The target is the RNA chaperone Hfq from the Terrabacteria group, a protein best known for helping small RNAs pair with messenger RNAs. The binder is an antibody Fv, one heavy and one light variable domain. Residues are numbered sequentially along each chain, not by an antibody scheme.

Target sequence: MSKPRNSLQDRYLQTMKDEGTVMRIVMVNGKQLSGKLADYDTFTVLVDISGVEVMVYKSAIAVLGPATDSS

Starting design: VH: EVQLVESGGGLVQPGGSLRLSCAASGYDVDDKVTNWVRQAPGKGLEWVGMILALFRAARYNQKFKDRFTISVDKSKNTLYLQMNSLRAEDTAVYYCARVIDVPSSSAWAYWGQGTLVTVSS VL: DIQMTQSPSSLSASVGDRVTITCRASKTIGTELAWYQQKPGKAPKLLIYSASRLQSGVPSRFSGSGSGTDFTLTISSLQPEDFATYYCQQVYSSSPTFGQGTKVEIK

This is the structural model for those sequences.
Amino acid sequence: MSKPRNSLQDRYLQTMKDEGTVMRIVMVNGKQLSGKLADYDTFTVLVDISGVEVMVYKSAIAVLGPATDSS
Amino acid sequence: EVQLVESGGGLVQPGGSLRLSCAASGYDVDDKVTNWVRQAPGKGLEWVGMILALFRAARYNQKFKDRFTISVDKSKNTLYLQMNSLRAEDTAVYYCARVIDVPSSSAWAYWGQGTLVTVSS
Amino acid sequence: DIQMTQSPSSLSASVGDRVTITCRASKTIGTELAWYQQKPGKAPKLLIYSASRLQSGVPSRFSGSGSGTDFTLTISSLQPEDFATYYCQQVYSSSPTFGQGTKVEIK
């Protein structure tokens, strides 16, 4: 047990994972990624982007939520 | 405006090589997955592969068995499809397509007009 | 790979007809299915995504339904500009696949 978990954050992430929702992640540097949440732990999220798994450190994330592209 | 323009198609002999380009404008290729799709004359659509340009990570339809390579030049906002050891059955129009992402799926809303590759003796 | 089988392969219809095209996936894909229209010499055009969601700019006479393995594209009243080939596509797997296409022709 290295750190206490945030129950709001964990509930939100678990819902996204369970539903298979395509997420958008906006990083603090302005780059963005979109994909399904494959897994997460205290410090990271693992995102599946069309079969490419990408680990993103939570400290690098500004915002995450359901993907809402408009065309 | 989002636009994709393929180029580099032409006539090539069997066993030859060709590099196709997909010039993207109106967005940064790092931000979205780009797919390559082909269509042989009178036939249906076939996925060739994709690239996540941010990481230069590509995935391919196994059918092509290392003959095709997808790459990116980020300074030109342009994707490439390198095709080697070409065969007659590779004759097709080649498209690039960009995804849009929504909560329930990803879909391919943006397509180029295609570039024709003819592989003939 | 997930195979996508469209039915019928072709059909003839008149302007004003209701047209129904079906698509069956070899494995369950939830709602991760798209429909495209393609006219000769043109790129495919996205019509429907997420099985039932209409893409911006697509006329409301187009609709999609289904989940799991069985999907339907419906054109409620066929117009002259709707004569084309239609493709379904799954994007559930990391290897997207298309149906073989359905050609809609003038009767």

The effect of each sequence change is inferred from how a structure prediction model scores the interface; structures and outcomes alike are computed, not measured.

In the starting model, the heavy chain does most of the work. In CDR-H1, Asp28 and Asp30 form salt bridges with the target's Lys31, Asp31 packs against Gln32, and Lys32 pairs with Asp69 while lying close to the like-charged Arg24. In CDR-H2, Leu52, Leu54, Phe55 and Ala57 cover a greasy strand surface that includes Leu33, Ile49, Val52 and Val54, while the side chain of Arg59 hydrogen-bonds to the backbone of Ser50. In CDR-H3, Ile100, Asp101 and Pro103 follow the target's Val22 and its Pro66 to Ser71 stretch. The light chain adds a salt bridge from Glu32 to Lys36 and a hydrogen bond from Gln55 to Ser71.

Each candidate below is compared with the baseline, the best design so far. Substitutions are carried forward only when a candidate replaces it.

## Candidate 1: heavy D101E, light S94N

What happens when heavy Asp101 in CDR-H3 becomes Glu, and light Ser94 in CDR-L3 becomes Asn?

Predicted binding is greatly reduced, and the baseline stays. Heavy Asp101 packs on the target's Val22 and Ser34, and its backbone hydrogen-bonds with Asp69. Glu101 keeps the packing but loses the backbone bonds. Light Asn94 gains a hydrogen bond to the backbone of Gly51, where Ser94 makes only slight contact, and heavy Asp30 now packs on Lys31. These gains do not make up the difference. The longer Glu side chain may simply fit this tight spot less well.

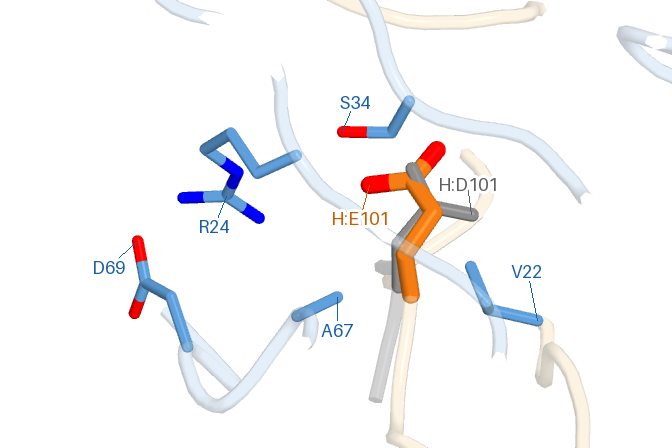
Close-up of heavy D101E, with the old side chain in gray, the new one in orange and target residues Val22, Arg24, Ser34, Ala67 and Asp69 in blue. Each close-up shows one of several predicted models, with close polar atoms joined by dashes; the text follows the consensus of the predictions, so the two can differ.

## Candidate 2: heavy M50F, heavy P103F

Can two Phe residues serve in the heavy chain, one at Met50 in CDR-H2 and one at Pro103 in CDR-H3?

By the score this candidate is far inferior, so the baseline is kept. Met50 sits lightly against the target's Ile49, Ser50 and Val52. Pro103 does more: it packs on Pro66 and Ala67 and shares a backbone hydrogen bond with Val22. The model gives no trustworthy placement for the new pair, so their contacts can't be read. Bulk is a plausible problem, though the data don't say at which position.

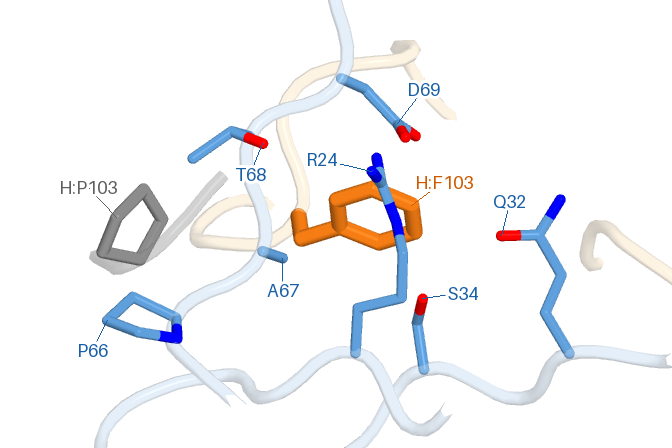
Close-up of heavy P103F, the variant laid onto the earlier design's pose, near target residues Arg24, Gln32, Ser34, Pro66, Ala67, Thr68 and Asp69.

## Candidate 3: heavy V102D, heavy W108Y

How does CDR-H3 respond when heavy Val102 becomes Asp and heavy Trp108 becomes Tyr?

The modelled interface deteriorates badly, and nothing is carried forward. Val102 lies at the margin of Val22, Ala67 and Asp69 on the target, while Trp108 has no steady target contact. The variant's pose is too uncertain to show what replaces them. One likely factor is charge, since V102D brings an acid towards the target's own Asp69.

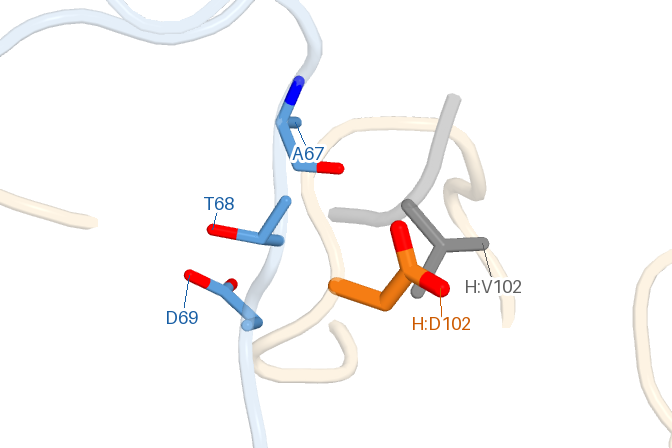
Close-up of heavy V102D, the variant laid onto the earlier design's pose, near target residues Ala67, Thr68 and Asp69.

## Candidate 4: heavy I100T, light E32Q

What if heavy Ile100 in CDR-H3 becomes Thr while light Glu32 in CDR-L1 becomes Gln?

Predicted binding is reduced by a wide margin; the baseline holds. Ile100 packs on the target's Asp69 and Ser71, and light Glu32 forms a salt bridge with Lys36. No reliable contacts can be assigned after the change. Gln has no charge to offer Lys36, and Thr is smaller and more polar than Ile, so either loss could contribute.

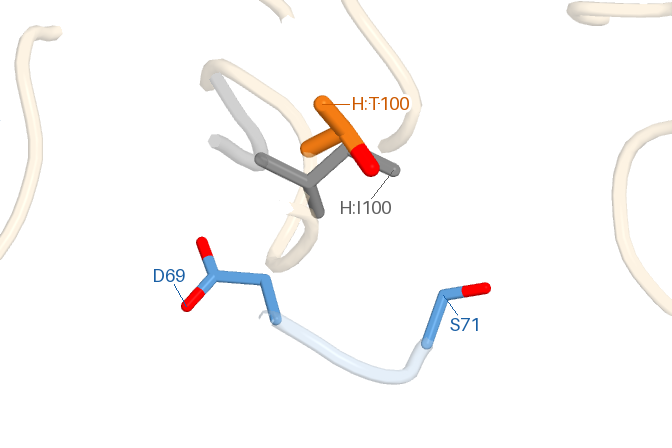
Close-up of heavy I100T, the variant laid onto the earlier design's pose, near target residues Asp69 and Ser71.

## Candidate 5: heavy M50L, light S56N

Heavy Met50 in CDR-H2 becomes Leu, and light Ser56 in CDR-L2 becomes Asn. Does the pair help?

The modelled interface improves, and both substitutions enter the baseline. Leu50 still touches the target only lightly, now near Ser50 alone. Light Asn56 packs on Ser71, which Ser56 merely grazes. Nearby, heavy Val33 settles on Ser50 and light Tyr49 on Ser71. The larger polar Asn probably fills more of the space beside Ser71, but the pair was tried together, so the credit can't be divided.

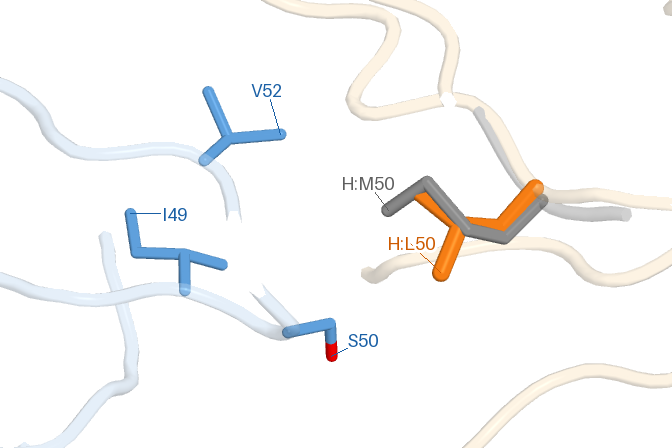
Close-up of heavy M50L near target residues Ile49, Ser50 and Val52.

## Candidate 6: heavy D31R, heavy D101Q

Two heavy-chain acids are replaced: Asp31 in CDR-H1 by Arg, and Asp101 in CDR-H3 by Gln. Are they needed?

The candidate is far inferior by the score, and the baseline is unchanged. Asp31 packs on the target's Gln32; Asp101 packs on Val22 and Ser34 and has backbone hydrogen bonds with Asp69. What the new residues do is unclear, because the predicted pose is unreliable. Losing negative charge near the target's basic Arg24 and Lys31 is a reasonable suspect.

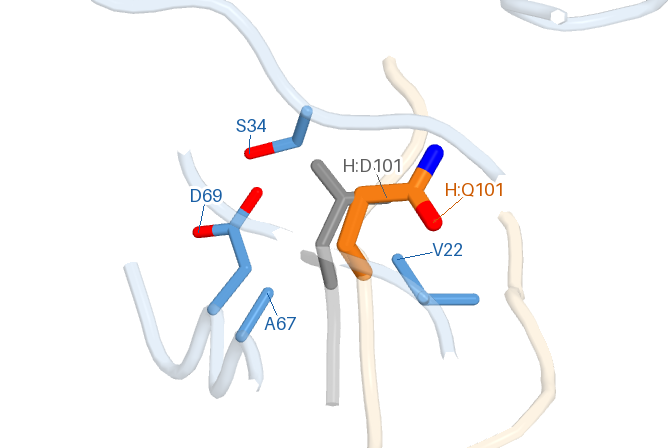
Close-up of heavy D101Q near target residues Val22, Ser34, Ala67 and Asp69.

## Candidate 7: heavy K32R, light Y49L

Is Arg a better basic residue than Lys at heavy position 32 in CDR-H1, when light Tyr49, a framework residue, also becomes Leu?

Predicted binding is improved, and both substitutions join the baseline. Arg32 keeps the salt bridge with the target's Asp69 and adds a hydrogen bond to Gln32, despite lying near the like-charged Arg24. Light Leu49 packs on Ser71 just as Tyr49 does. Elsewhere, heavy Asp30 packs on Lys31, Asp31 hydrogen-bonds to the backbone of Gln32, and Asp101 forms a salt bridge with Arg24. Arg can form more hydrogen bonds than Lys, which may help here, though the light-chain change can't be excluded.

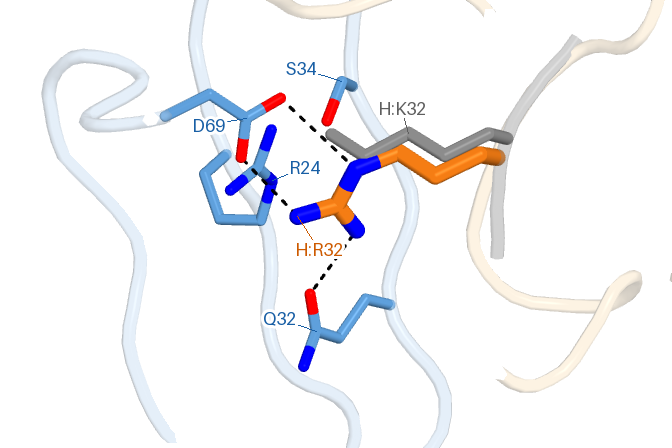
Close-up of heavy K32R near target residues Arg24, Gln32, Ser34 and Asp69.

## Candidate 8: heavy L50N, heavy I100Q

Can polar side chains replace two greasy ones, with heavy Leu50 becoming Asn and heavy Ile100 becoming Gln?

The modelled interface deteriorates sharply, so the baseline remains. Leu50 in CDR-H2 lies at the edge of the target's Ser50, and Ile100 in CDR-H3 packs on Asp69. The model does not settle on a dependable pose for the variant. Swapping greasy surface for polar groups may cost favourable burial, but the two positions aren't separated.

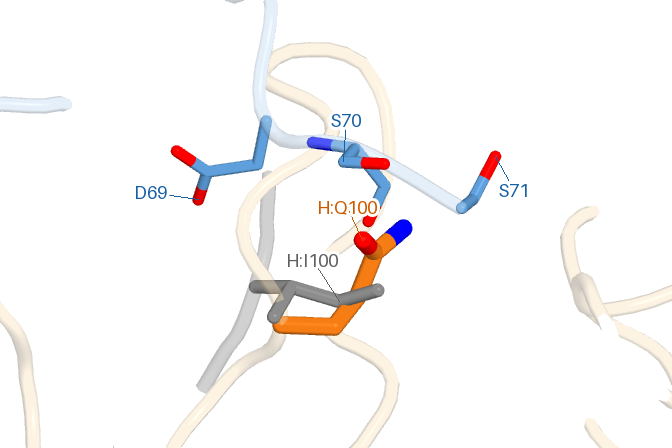
Close-up of heavy I100Q, the variant laid onto the earlier design's pose, near target residues Asp69, Ser70 and Ser71.

## Candidate 9: heavy P103Y, light S94T

What does Tyr do in place of heavy Pro103, with light Ser94 changed to Thr?

By the score it is far inferior, and the baseline carries on. Pro103 rests on the target's Pro66 and Ala67 and has a backbone hydrogen bond with Val22; light Ser94 in CDR-L3 only skims Ser50 and Gly51. The new contacts can't be judged with confidence. Tyr is much larger than Pro, so crowding is the simplest guess, and Phe at this position also came with a large loss.

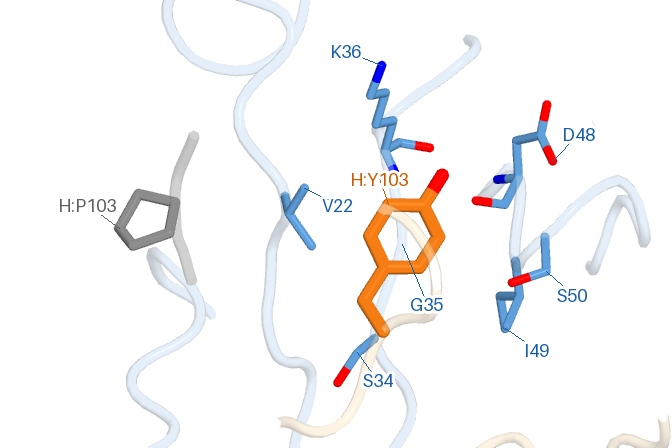
Close-up of heavy P103Y, the variant laid onto the earlier design's pose, near target residues Val22, Ser34, Gly35, Lys36, Asp48, Ile49 and Ser50.

## Candidate 10: heavy R32K, heavy I100T

Heavy Arg32 goes back to Lys, and heavy Ile100 becomes Thr. How does the baseline compare?

The baseline is far superior and stays in place. The variant's pose shifts, and neither Lys32 nor Thr100 keeps a steady target contact. The salt bridges from heavy Asp28 and Asp30 to Lys31 disappear. Asp31 picks up a salt bridge with Lys31, while Val102 and Ser104 gain contacts with Asp69, but these don't compensate. Since Lys32 served in earlier baselines, suspicion leans towards the loss of greasy Ile100, without proof.

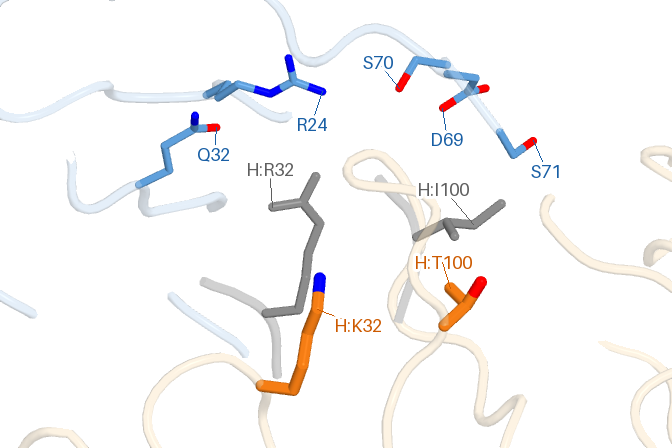
Close-up of heavy R32K and heavy I100T near target residues Arg24, Gln32, Asp69, Ser70 and Ser71.

## Candidate 11: heavy S106T, light R53K

Do two conservative changes matter, heavy Ser106 to Thr in CDR-H3 and light Arg53 to Lys in CDR-L2?

Predicted binding is essentially unchanged, so the baseline is kept. Ser106 only brushes the target's Val22, and Thr106 has no steady contact. Light Arg53 hydrogen-bonds to Ser71, a bond that Lys53 doesn't keep. That bond therefore seems to add little on its own, perhaps because other light-chain residues also contact Ser71.

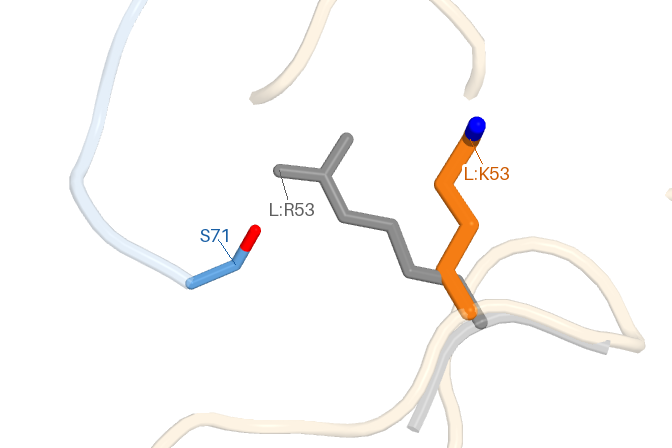
Close-up of light R53K near target residue Ser71.

## Candidate 12: light R53N, light N56L

What happens when both light CDR-L2 positions change, Arg53 to Asn and Asn56 to Leu?

The modelled interface deteriorates greatly, and the baseline stands. Arg53 hydrogen-bonds to the target's Ser71; Asn56 packs on that residue and hydrogen-bonds to its backbone. Both replacements lose steady target contact. Leu's side chain can't form hydrogen bonds, which may matter here, especially as losing Arg53's bond came at no clear cost in the previous candidate.

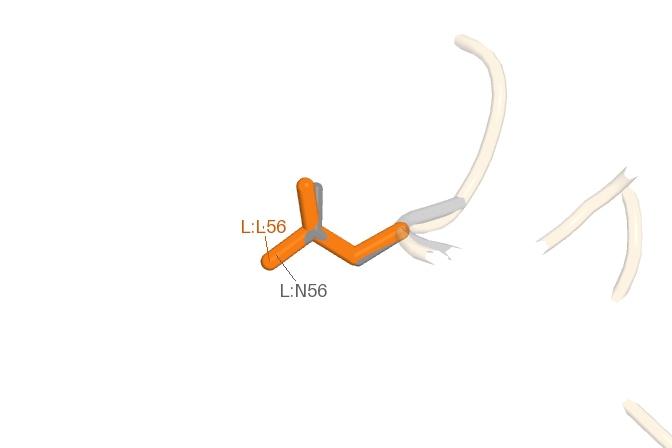
Close-up of light N56L, the old binder laid onto the new pose, with no target residue close enough to be drawn.

## Candidate 13: heavy D30N, heavy F55H

How much rests on heavy Asp30 in CDR-H1 and heavy Phe55 in CDR-H2 when they become Asn and His?

Predicted binding is greatly reduced; neither substitution is adopted. Asp30 packs on the target's Lys31 and forms a salt bridge with it, but Asn30 has no steady contact. Phe55 packs on Leu33 and Val54, whereas His55 retains only Val54. The missing negative charge opposite Lys31 offers a clear partial explanation, with the poorer greasy contact a second possibility.

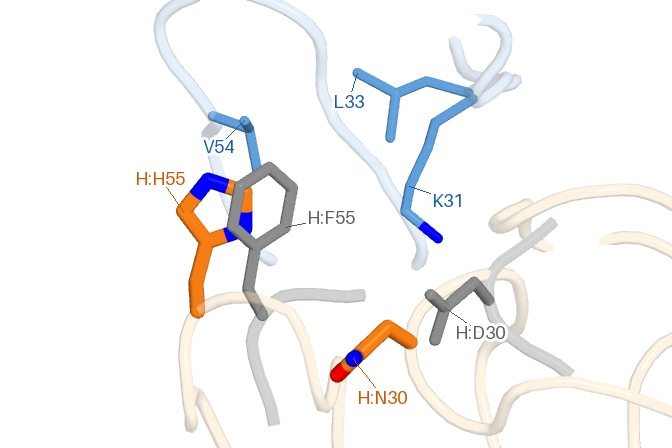
Close-up of heavy F55H and heavy D30N near target residues Lys31, Leu33 and Val54.

## Candidate 14: heavy D28R, heavy R32G

Can CDR-H1 accept Arg at heavy Asp28 and Gly at heavy Arg32?

It is far inferior by the score, leaving the baseline as it was. Asp28 forms a salt bridge with the target's Lys31. Arg32 pairs with Asp69 and hydrogen-bonds to Gln32. The changed loop has no confidently predicted contacts, but the charge argument is plain: D28R sets a positive charge facing Lys31, and Gly32 has no side chain with which to reach Asp69.

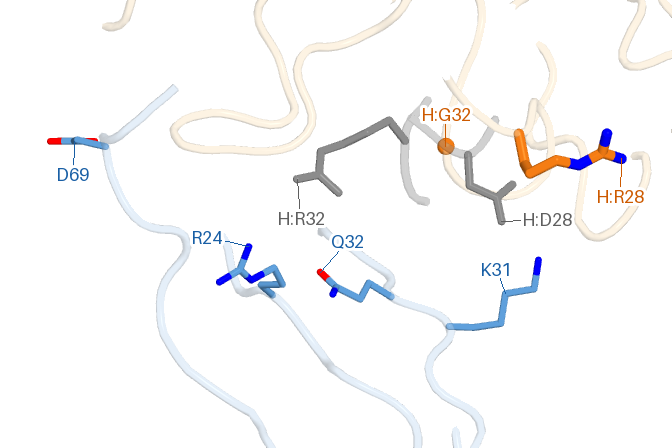
Close-up of heavy R32G and heavy D28R near target residues Arg24, Lys31, Gln32 and Asp69.

## Candidate 15: heavy L52T, light R53D

What if heavy Leu52 in CDR-H2 becomes Thr and light Arg53 in CDR-L2 becomes Asp?

The modelled interface deteriorates by a large margin, and the baseline is retained. Leu52 packs on the target's Ile49 and Val52; light Arg53 hydrogen-bonds to Ser71. The new pose is too doubtful to interpret. Thr is smaller and more polar than Leu, a likely poor match for two greasy neighbours, though Asp53 may share the blame.

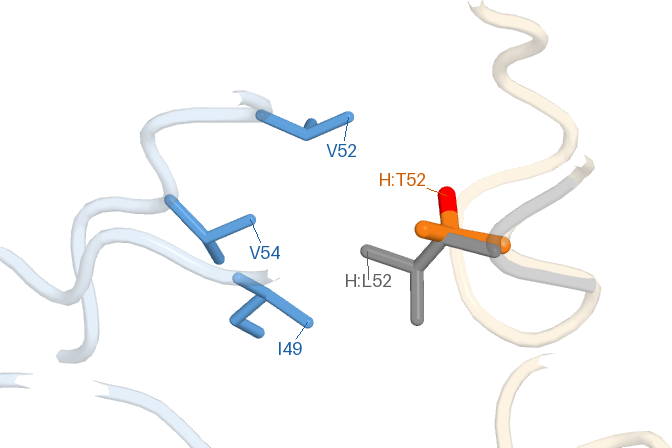
Close-up of heavy L52T, the variant laid onto the earlier design's pose, near target residues Ile49, Val52 and Val54.

## Candidate 16: heavy R32W, heavy L50A

Would a large aromatic at heavy position 32 work, with heavy Leu50 trimmed to Ala?

Predicted binding is strongly reduced, and the baseline persists. The pose shifts, and Trp32 has no steady target contact. Asp31 gives up its hold on Gln32 for a salt bridge with Lys31, Asp30 stops packing on Lys31, and Val33 gains contact with Ile49 and Val52. Ala50 only grazes Val52. Trp has no charge to pair with Asp69, which probably contributes.

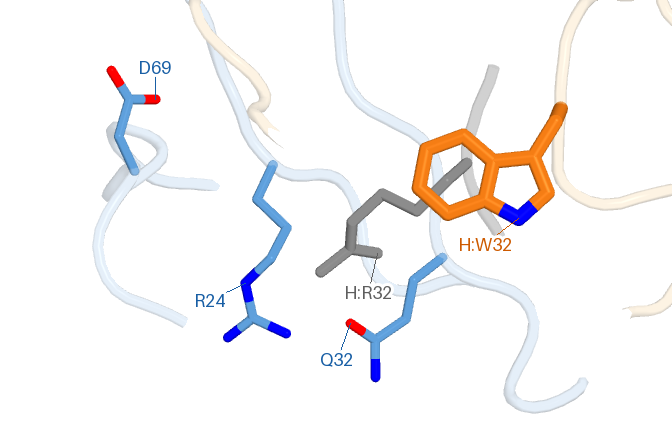
Close-up of heavy R32W near target residues Arg24, Gln32 and Asp69.

## Candidate 17: heavy R32F, heavy V102Y

Do two aromatics improve matters, Phe for heavy Arg32 and Tyr for heavy Val102?

The candidate is far inferior by the score, and the baseline stays. Tyr102 packs on the target's Arg24, Gln32, Leu33 and Ser34, a much broader contact than Val102 makes. Heavy Leu50 and Pro103 also gain packing, and Asp31 gains a salt bridge with Lys31. Yet the pose shifts, Phe32 finds no steady contact, and Asp28 and Asp30 lose their salt bridges with Lys31. New packing seems not to repay the lost charge pairing.

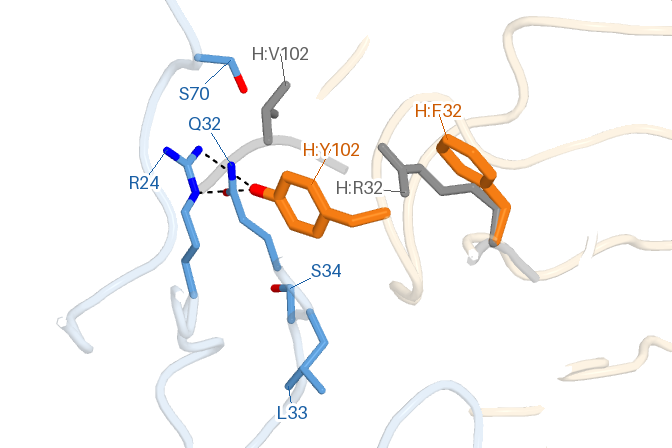
Close-up of heavy V102Y and heavy R32F, the old binder laid onto the new pose, near target residues Arg24, Gln32, Leu33, Ser34 and Ser70.

## The final design

The overall best is the design set by candidate 7: the start plus heavy K32R and M50L, and light Y49L and S56N. It is superior to the start by the score, and its interface is confidently modelled.

Final design: VH: EVQLVESGGGLVQPGGSLRLSCAASGYDVDDRVTNWVRQAPGKGLEWVGLILALFRAARYNQKFKDRFTISVDKSKNTLYLQMNSLRAEDTAVYYCARVIDVPSSSAWAYWGQGTLVTVSS VL: DIQMTQSPSSLSASVGDRVTITCRASKTIGTELAWYQQKPGKAPKLLILSASRLQNGVPSRFSGSGSGTDFTLTISSLQPEDFATYYCQQVYSSSPTFGQGTKVEIK

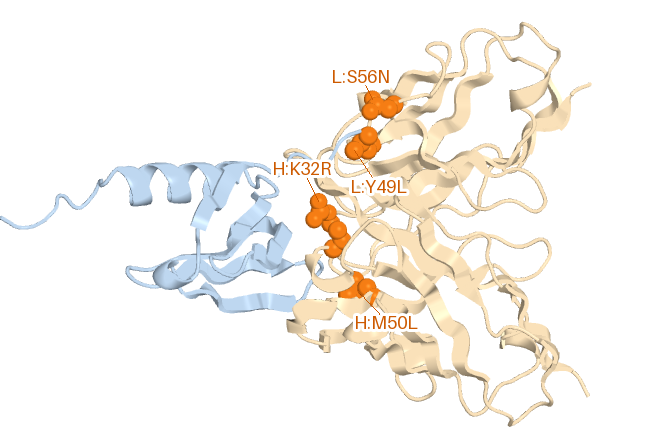
The whole final complex, target in pale blue and binder in pale orange, with the side chains that differ from the start shown as orange spheres.

## What this target wants from a binder

The predictions favor acids in heavy CDR-H1 facing the target's Lys31. Asp28 and Asp30 fill that role, and Asp31 supports them at Gln32. Every candidate that replaced one of them fared far worse, always alongside a second change. Next to them, position 32 favors a basic residue that can pair with Asp69: Lys served, Arg came with a gain, and Gly, Trp and Phe came with large losses.

Heavy CDR-H2 calls for greasy side chains against Leu33, Ile49, Val52 and Val54. Leu52 and Phe55 look worth keeping, since more polar replacements came with losses. Position 50 accepts Leu, while Phe, Asn and Ala all appeared in poor candidates.

In heavy CDR-H3, the safest choices are Ile100, Asp101 and Pro103. Thr or Gln at 100, Glu or Gln at 101, and Phe or Tyr at 103 are best avoided, though none was tested alone. Val102 also looks better left as it is.

On the light chain, Glu32 suits the target's Lys36, and Asn56 suits Ser71. Position 53 tolerates Lys; Asn and Asp there remain doubtful because their partners may be to blame.

The broad lesson is to match charge with opposite charge, keep greasy surfaces greasy, and distrust added bulk in CDR-H3, even where it brings new contacts.